The target is the putative HNH nuclease YajD from Eubacteriales, or possibly one domain of it.

Target sequence: MRIELFDAIKQGDTRKFYKSKEWLAKRSQIKIRDNNECQKCKRRGRYSKATCVHHKKHLKDYPELALTDDNLESLCDPCHNEEHPEKLIKKESSKKFINEERWE

Starting binder: SDEIIEQFIGDVYYDILEVINGNEELLEELYNDMEEGLNSVDDDEDEEDAKKYIKKLGKSISKAVSKRKKSKKFKKIIDRNTERYLKKLEQQQ

Modelled complex:
């Protein structure tokens, strides 16, 4: 992986990585490996079409594993959301709470 | 919305790769064209303008690959994915 991509990830500029030819090629290789099928659903005996390629160890914490095949798997949206429970909390917290209208 | 943008870019690339599979020289040239086009779009847009950002990315990728023999097929793939992901963003609203 090019040093400028590694540095971008460490600096929080993950968009540069996701726009890179290295990521685009690897992402496609992983979807082909996984037969465009969600791997969590497959392990559970179900079929679901993959919509993304997920880093098992998060990109920001393990930039050295950014393009490592064993760190990557294809997932559908529901299974991907399970791997990011902080996003589920953020989604629920975006609901307007009545207490803002309670003069607190 | 970064996730939807990443999925859009990846799906455009994946669909284009399917069309040119087996032509390794064109594949390498296309990798470079797409990266150049993607990087020409400013990353200053916030998540609330994700639709506008996806439209800009699609136009930039289309321009970057326009000189290739299969550019008409590539543009069709880009437009199809652009519409798909604009609809996906609307469903999240």
């Amino acid at each position: 992986m090019r040093i400028e991509l590694f540095d971008a990830i460490k600096q929080g500029d993950t968009r540069k990585f996701y726009k890179s030819k290295e990521w685009l090629a690897k992402r496609s290789q992983i979807k082909i490996r996984d037969n465009n099928e969600c791997q969590k659903c497959k392990r559970r005996g179900r079929y679901s079409k993959a919509t993304c390629v997920h880093h098992k160890k998060h990109l920001k914490d393990y930039p050295e594993l950014a393009l490592t095949d064993d760190n990557l798997e294809s997932l559908c949206d529901p299974c991907h959301n399970e791997e990011h429970p902080e996003k589920l909390i953020k989604k629920e917290s975006s609901k307007k709470f009545i207490n803002e209208e309670r003069w607190e | 919305s970064d996730e939807i943008i990443e999925q859009f870019i990846g799906d455009v690339y994946y669909d284009i790769l399917e069309v040119i599979n087996g032509n390794e020289e064109l594949l390498e040239e296309l990798y470079n064209d797409m990266e150049e086009g993607l990087n020409s779009v400013d990353d200053d847009e916030d998540e609330e303008d994700a639709k506008k950002y996806i439209k800009k990315l699609g136009k930039s990728i289309s321009k970057a690959v326009s000189k290739r023999k299969k550019s008409k097929k590539f543009k069709k793939i880009i437009d199809r994915n652009t519409e798909r992901y604009l609809k996906k963003l609307e469903q999240q609203q």

Every structure and binding outcome described here is a computational prediction, not a measurement.

What does D2→H/G10→S/E28→D/E35→D do to the binder's first two helices? Predicted affinity falls sharply. H2 and D35 lose the salt bridges their predecessors make to target R15 and R2. S10 still hydrogen bonds to target R27 and D28 pairs with target K21, but the binder shifts, and its E6 loses polar contacts with target W23 and R27. No single change can be blamed, and the starting binder remains the parent sequence, the design each step builds on.

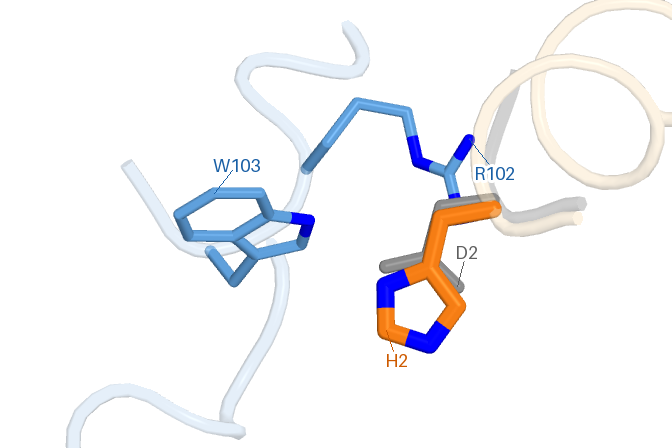
D2→H near target R102 and W103, with the old binder overlaid on the new pose; old side chains are gray, new ones orange and target residues blue. Here and below, any dashes link polar atoms that lie close in one sampled model; the text counts only contacts that most of the models share.

How does E3→D/G10→M in helix 1 fare? Predicted binding is greatly reduced, and no reliable pose emerges. In the parent sequence, E3 rests against target H80 and the backbone of G10 hydrogen bonds to target R27. A methionine may be too bulky for such a close approach, though that is only an inference.

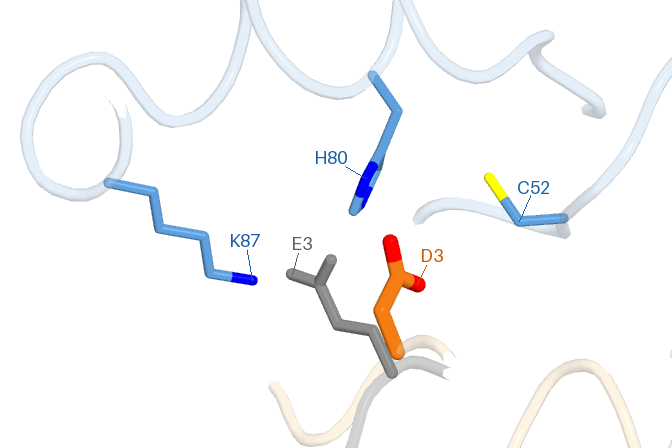
E3→D overlaid on the parent pose, near target C52, H80 and K87.

What about D2→L/E3→R/M34→R/E35→Q? The modelled interaction gets much weaker, again without a trustworthy pose. The acids that pair with target R15 and R2 are gone, and two arginines arrive. Such a swing toward positive charge plausibly suits a surface rich in lysine and arginine poorly.

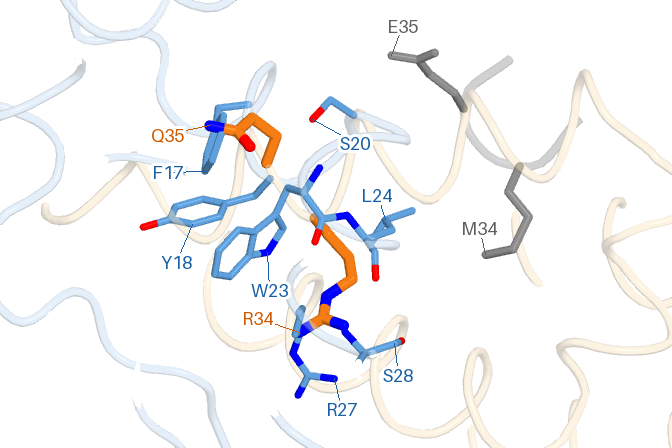
E35→Q/M34→R overlaid on the parent pose, near target Y18, S20, W23 and L24.

How does helix 2 respond to E28→V/E35→L? Predicted binding is essentially unchanged. Position 28 has no steady contact before or after, while L35 gives up the salt bridge to target R2 and only grazes target K19 and K21. Binder Y31 gains a hydrogen bond to the K21 backbone, which may compensate. The R2 bridge looks dispensable, but the parent sequence stays.

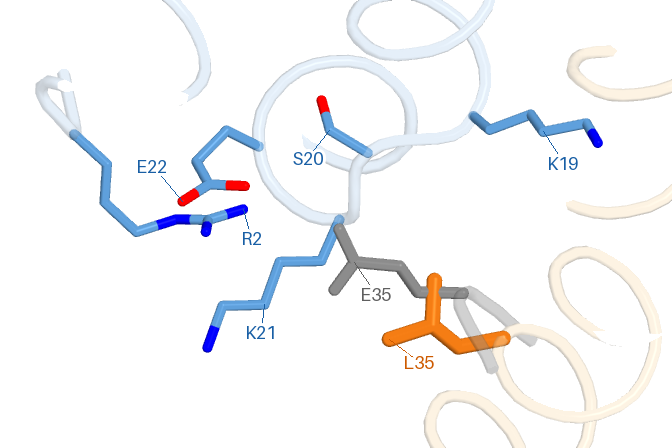
E35→L beside target R2 and K19 through E22.

What happens with E6→R/E35→A, one change in each of those helices? Predicted affinity drops steeply. Binder E6 lies against target Y18 and W23, hydrogen bonds to W23 and forms a salt bridge with target R27. R6 keeps only the Y18 contact, and A35 makes no steady one. Since the previous step tolerates losing the acid at 35, the likelier problem is a positive charge brought near R27.

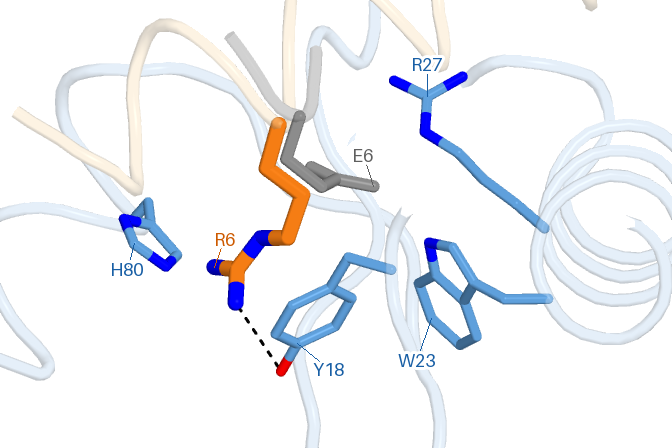
E6→R among target Y18, W23, R27 and H80.

Where does E35→P/K88→H, in helices 2 and 4, lead? It is predicted to diminish binding greatly, leaving no dependable pose. The changes remove binder E35's salt bridge to target R2 and binder K88's to target D77. Proline also lacks the backbone NH that a helix relies on, so it may distort helix 2.

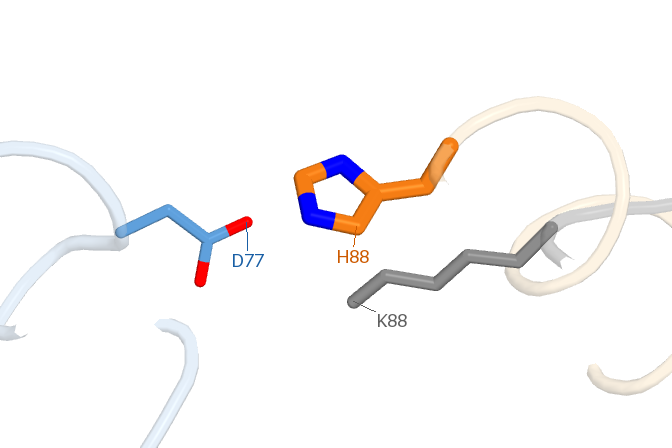
K88→H with target D77.

What if helix 2 receives E28→I/E35→I? The modelled interaction gets weaker. I28 has no steady partner, I35 trades the target R2 bridge for packing against target K21, and binder Y13 loses touch with target A25. The contacts do not clearly explain why this pair does worse than valine and leucine.

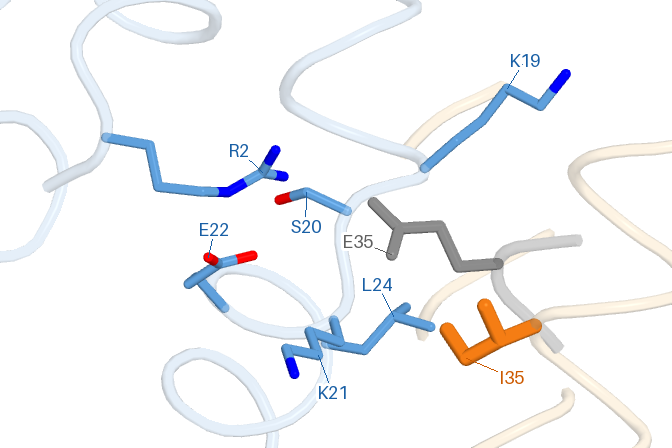
E35→I near target R2, K21 and L24.

What comes of D11→F/Y13→I, midway along helix 1? Predicted affinity stays about level, so the parent sequence is kept. F11 abandons salt bridges to target R27 and K31, and I13 only brushes the target where tyrosine covered its L24, A25 and S28. The binder shifts, however, and its D2 and I5 find new contacts with target T14, Y18 and R15, perhaps offsetting those losses.

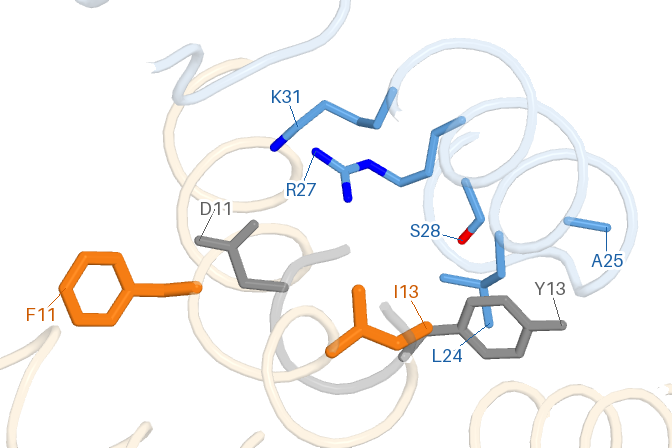
Y13→I/D11→F facing target L24, A25, R27, S28 and K31.

And D11→F/Y53→D, which reaches into helix 3? Predicted binding is heavily reduced, and the binder cannot be placed with confidence. Its Y53 normally leans on target R15 and hydrogen bonds to target K19, a job that aspartate may be too short for. F11 is tolerated in the previous step, which points toward D53, although F11 has a different companion there.

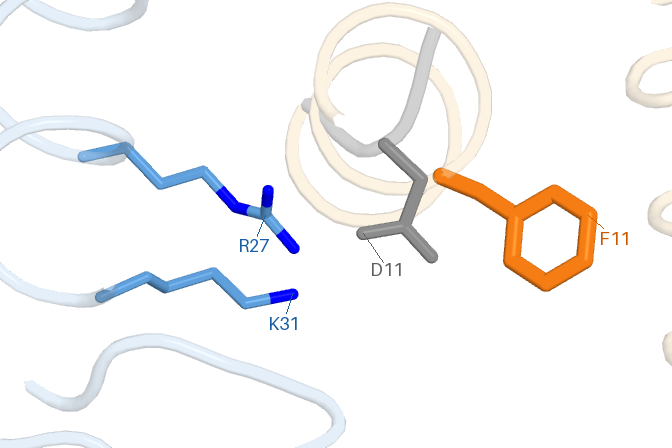
D11→F overlaid on the parent pose, with target R27 and K31.

What effect does D2→E/Q7→N have on helix 1? Predicted affinity rises, and this becomes the parent sequence. E2 packs against target Y18 instead of bridging to target R15. The shorter N7 keeps glutamine's contact with target C52 and adds a hydrogen bond to target R27, a natural partner for an amide oxygen. Elsewhere, binder Y31 and D43 gain hydrogen bonds, while binder E6 loses its R27 bridge and Y53 its bond to target K19. Small adjustments in length seem to reseat the interface, with the credit shared between them.

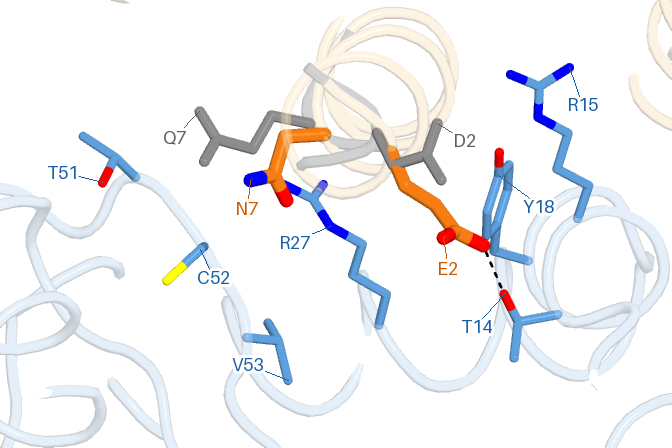
Q7→N/D2→E with target R15, Y18, R27 and C52.

How does the new parent sequence take L17→T/M34→K? Predicted binding is reduced. L17 only skims target S28, and T17 has no steady contact, nor does position 34 in either form. Binder Y13 also slips off S28. These small differences explain little; replacing two hydrophobic residues with polar ones may disturb the binder's own packing.

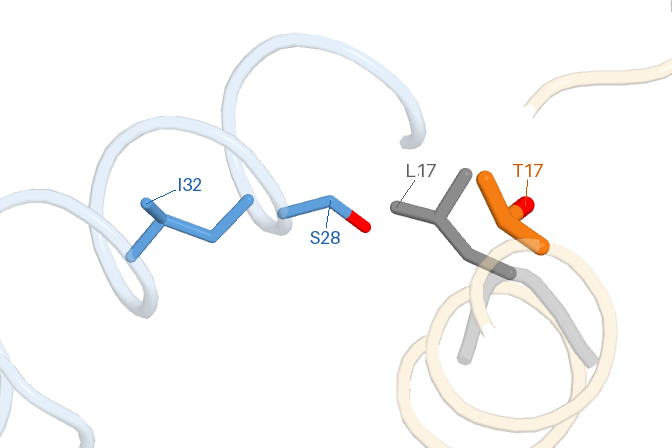
L17→T near target S28 and I32.

What does E6→M/G10→A bring to helix 1? The modelled interaction weakens. M6 exchanges a hydrogen bond to target W23 for packing on target K19, still touching target Y18. A10 keeps the backbone bond to target R27 and presses against that residue too. Yet binder L38 loses its hold on K19 and binder N7 leaves target C52, so the added methyl may be nudging the binder out of place.

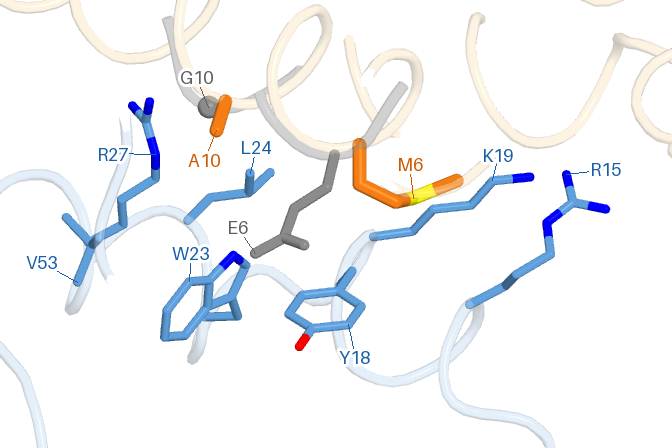
E6→M/G10→A with target Y18, K19, W23 and R27.

What is the result of G10→A/N23→D/Y31→L/D43→E, spread over helices and loops? Predicted binding barely moves, and the parent sequence stands. A10 touches target R27 without the backbone bond, and position 23 has no steady contact. E43 loses the salt bridge to target K19 and sits near the like-charged target D13. L31 retains packing on target K21 and L24, while binder N32 and E35 gain polar contacts with target K21 and R2. Gains and losses may simply cancel.

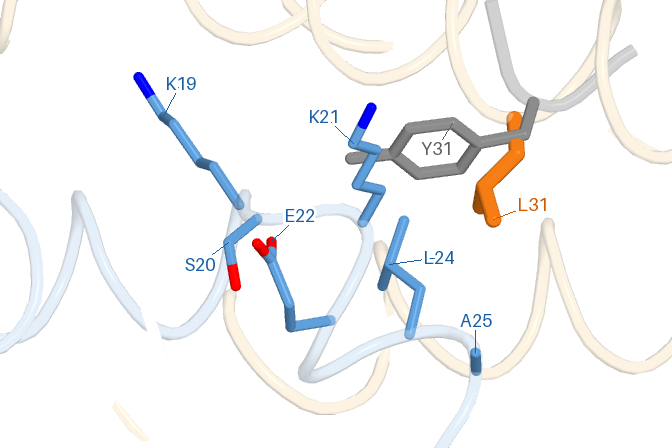
Y31→L against target K19 through E22, L24 and A25.

What happens when two earlier changes meet in E6→M/Y31→L? Predicted binding is improved, making this the parent sequence. M6 drops the hydrogen bond to target W23 and lies against target R15 and Y18, where a flexible, nonpolar side chain suits an arginine stalk and an aromatic ring. L31 gives up tyrosine's bond to the target K21 backbone but still packs on K21 and L24. The smaller residue may let helix 2 settle closer, as binder N32, M34 and E35 gain contacts with target K21, L24 and R2, respectively. Both changes previously came with A10, which hints that glycine suits them better.

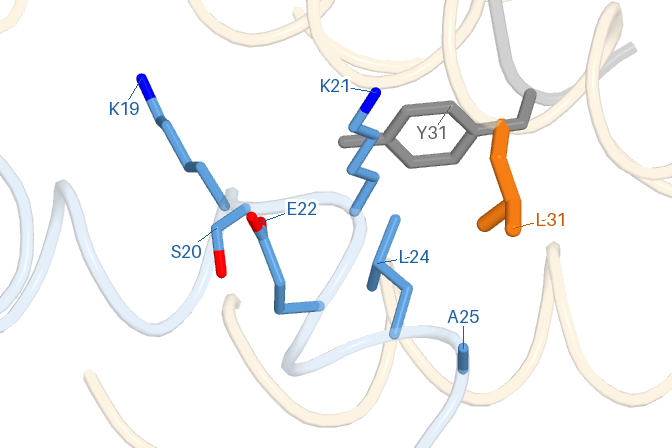
Y31→L in this variant, with target S20, K21, L24 and A25.

How does E3→A/E18→Q/E35→Q/Q92→H, across three helices, compare? It is predicted to boost binding and is carried forward. Q35 loses the salt bridge to target R2 but escapes repulsion from target E22, and it hydrogen bonds to the backbone of both target K19 and K21. Unlike glutamate, its amide can donate as well as accept. Q18 newly packs against target I32, and binder Y14 gains a backbone hydrogen bond with target S28 and contact with target N36. A3 is marginal and H92 makes no steady contact. Q35 also appears in an earlier step with far weaker predicted binding, so its company evidently matters.

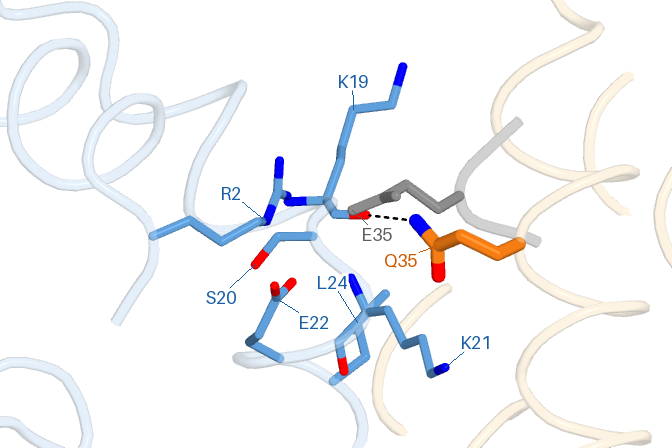
E35→Q with target R2, K19, K21 and E22.

What does N7→Y/Y14→H do along helix 1? Predicted affinity falls a long way. Y7 touches target C52 but loses asparagine's hydrogen bond to target R27. H14 keeps contact with target S28 and I32 but no longer reaches target K31 or N36. The pose shifts, and binder M6, L31 and Y53 each lose a contact. Extra bulk at 7, a smaller ring at 14, or both could be responsible.

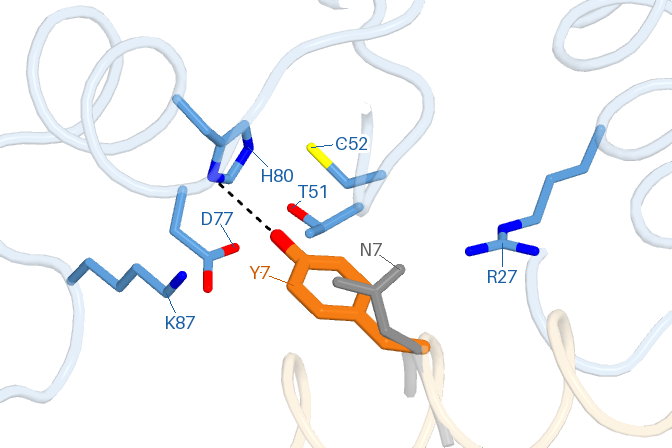
N7→Y near target R27, C52 and H80, with the old binder overlaid on the new pose.

The best design overall therefore carries D2→E/E3→A/E6→M/Q7→N/E18→Q/Y31→L/E35→Q/Q92→H. Its interface is modelled with confidence, and its predicted binding is far stronger than the starting binder's.

Final binder: SEAIIMNFIGDVYYDILQVINGNEELLEELLNDMQEGLNSVDDDEDEEDAKKYIKKLGKSISKAVSKRKKSKKFKKIIDRNTERYLKKLEQHQ

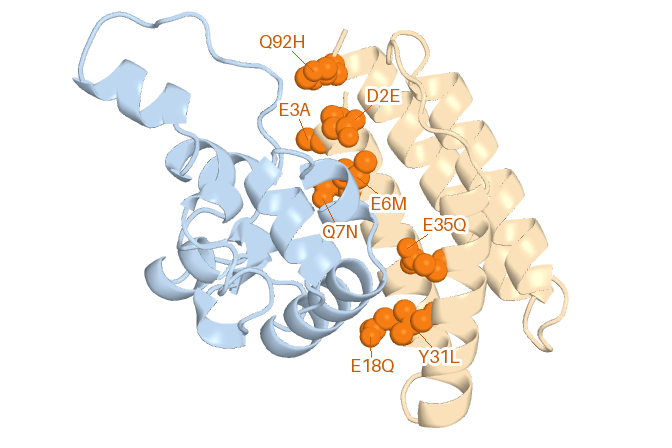
The final complex, with the target pale blue, the binder pale orange and side chains that differ from the start as orange spheres.

For this target, the predictions favor a binder whose helix 1 combines well-placed acids with close packing. Binder E2 pairs with target R15, and M6 covers target R15, Y18 and K19. A small amide at binder position 7 and glycine at 10 hydrogen bond to target R27, while binder D11 bridges to target R27 and K31. Binder I9 and Y13 rest on target L24, and the large ring of binder Y14 spans target S28, K31, I32 and N36. Positions 11 and 13 allow some latitude when changed together.

On helix 2, the predictions favor leucine at 31 and a neutral amide at 35, which surround target K21 along with binder E28 and N32. Binder L38, D43 and Y53 hold target K19 by packing, charge and hydrogen bonding.

They argue against added positive charge facing this basic surface, bulk at binder positions 7 and 10, proline in helix 2, and small replacements for binder Y14 or Y53. Because every step combines changes, these preferences are inferences, best supported in the combinations tried.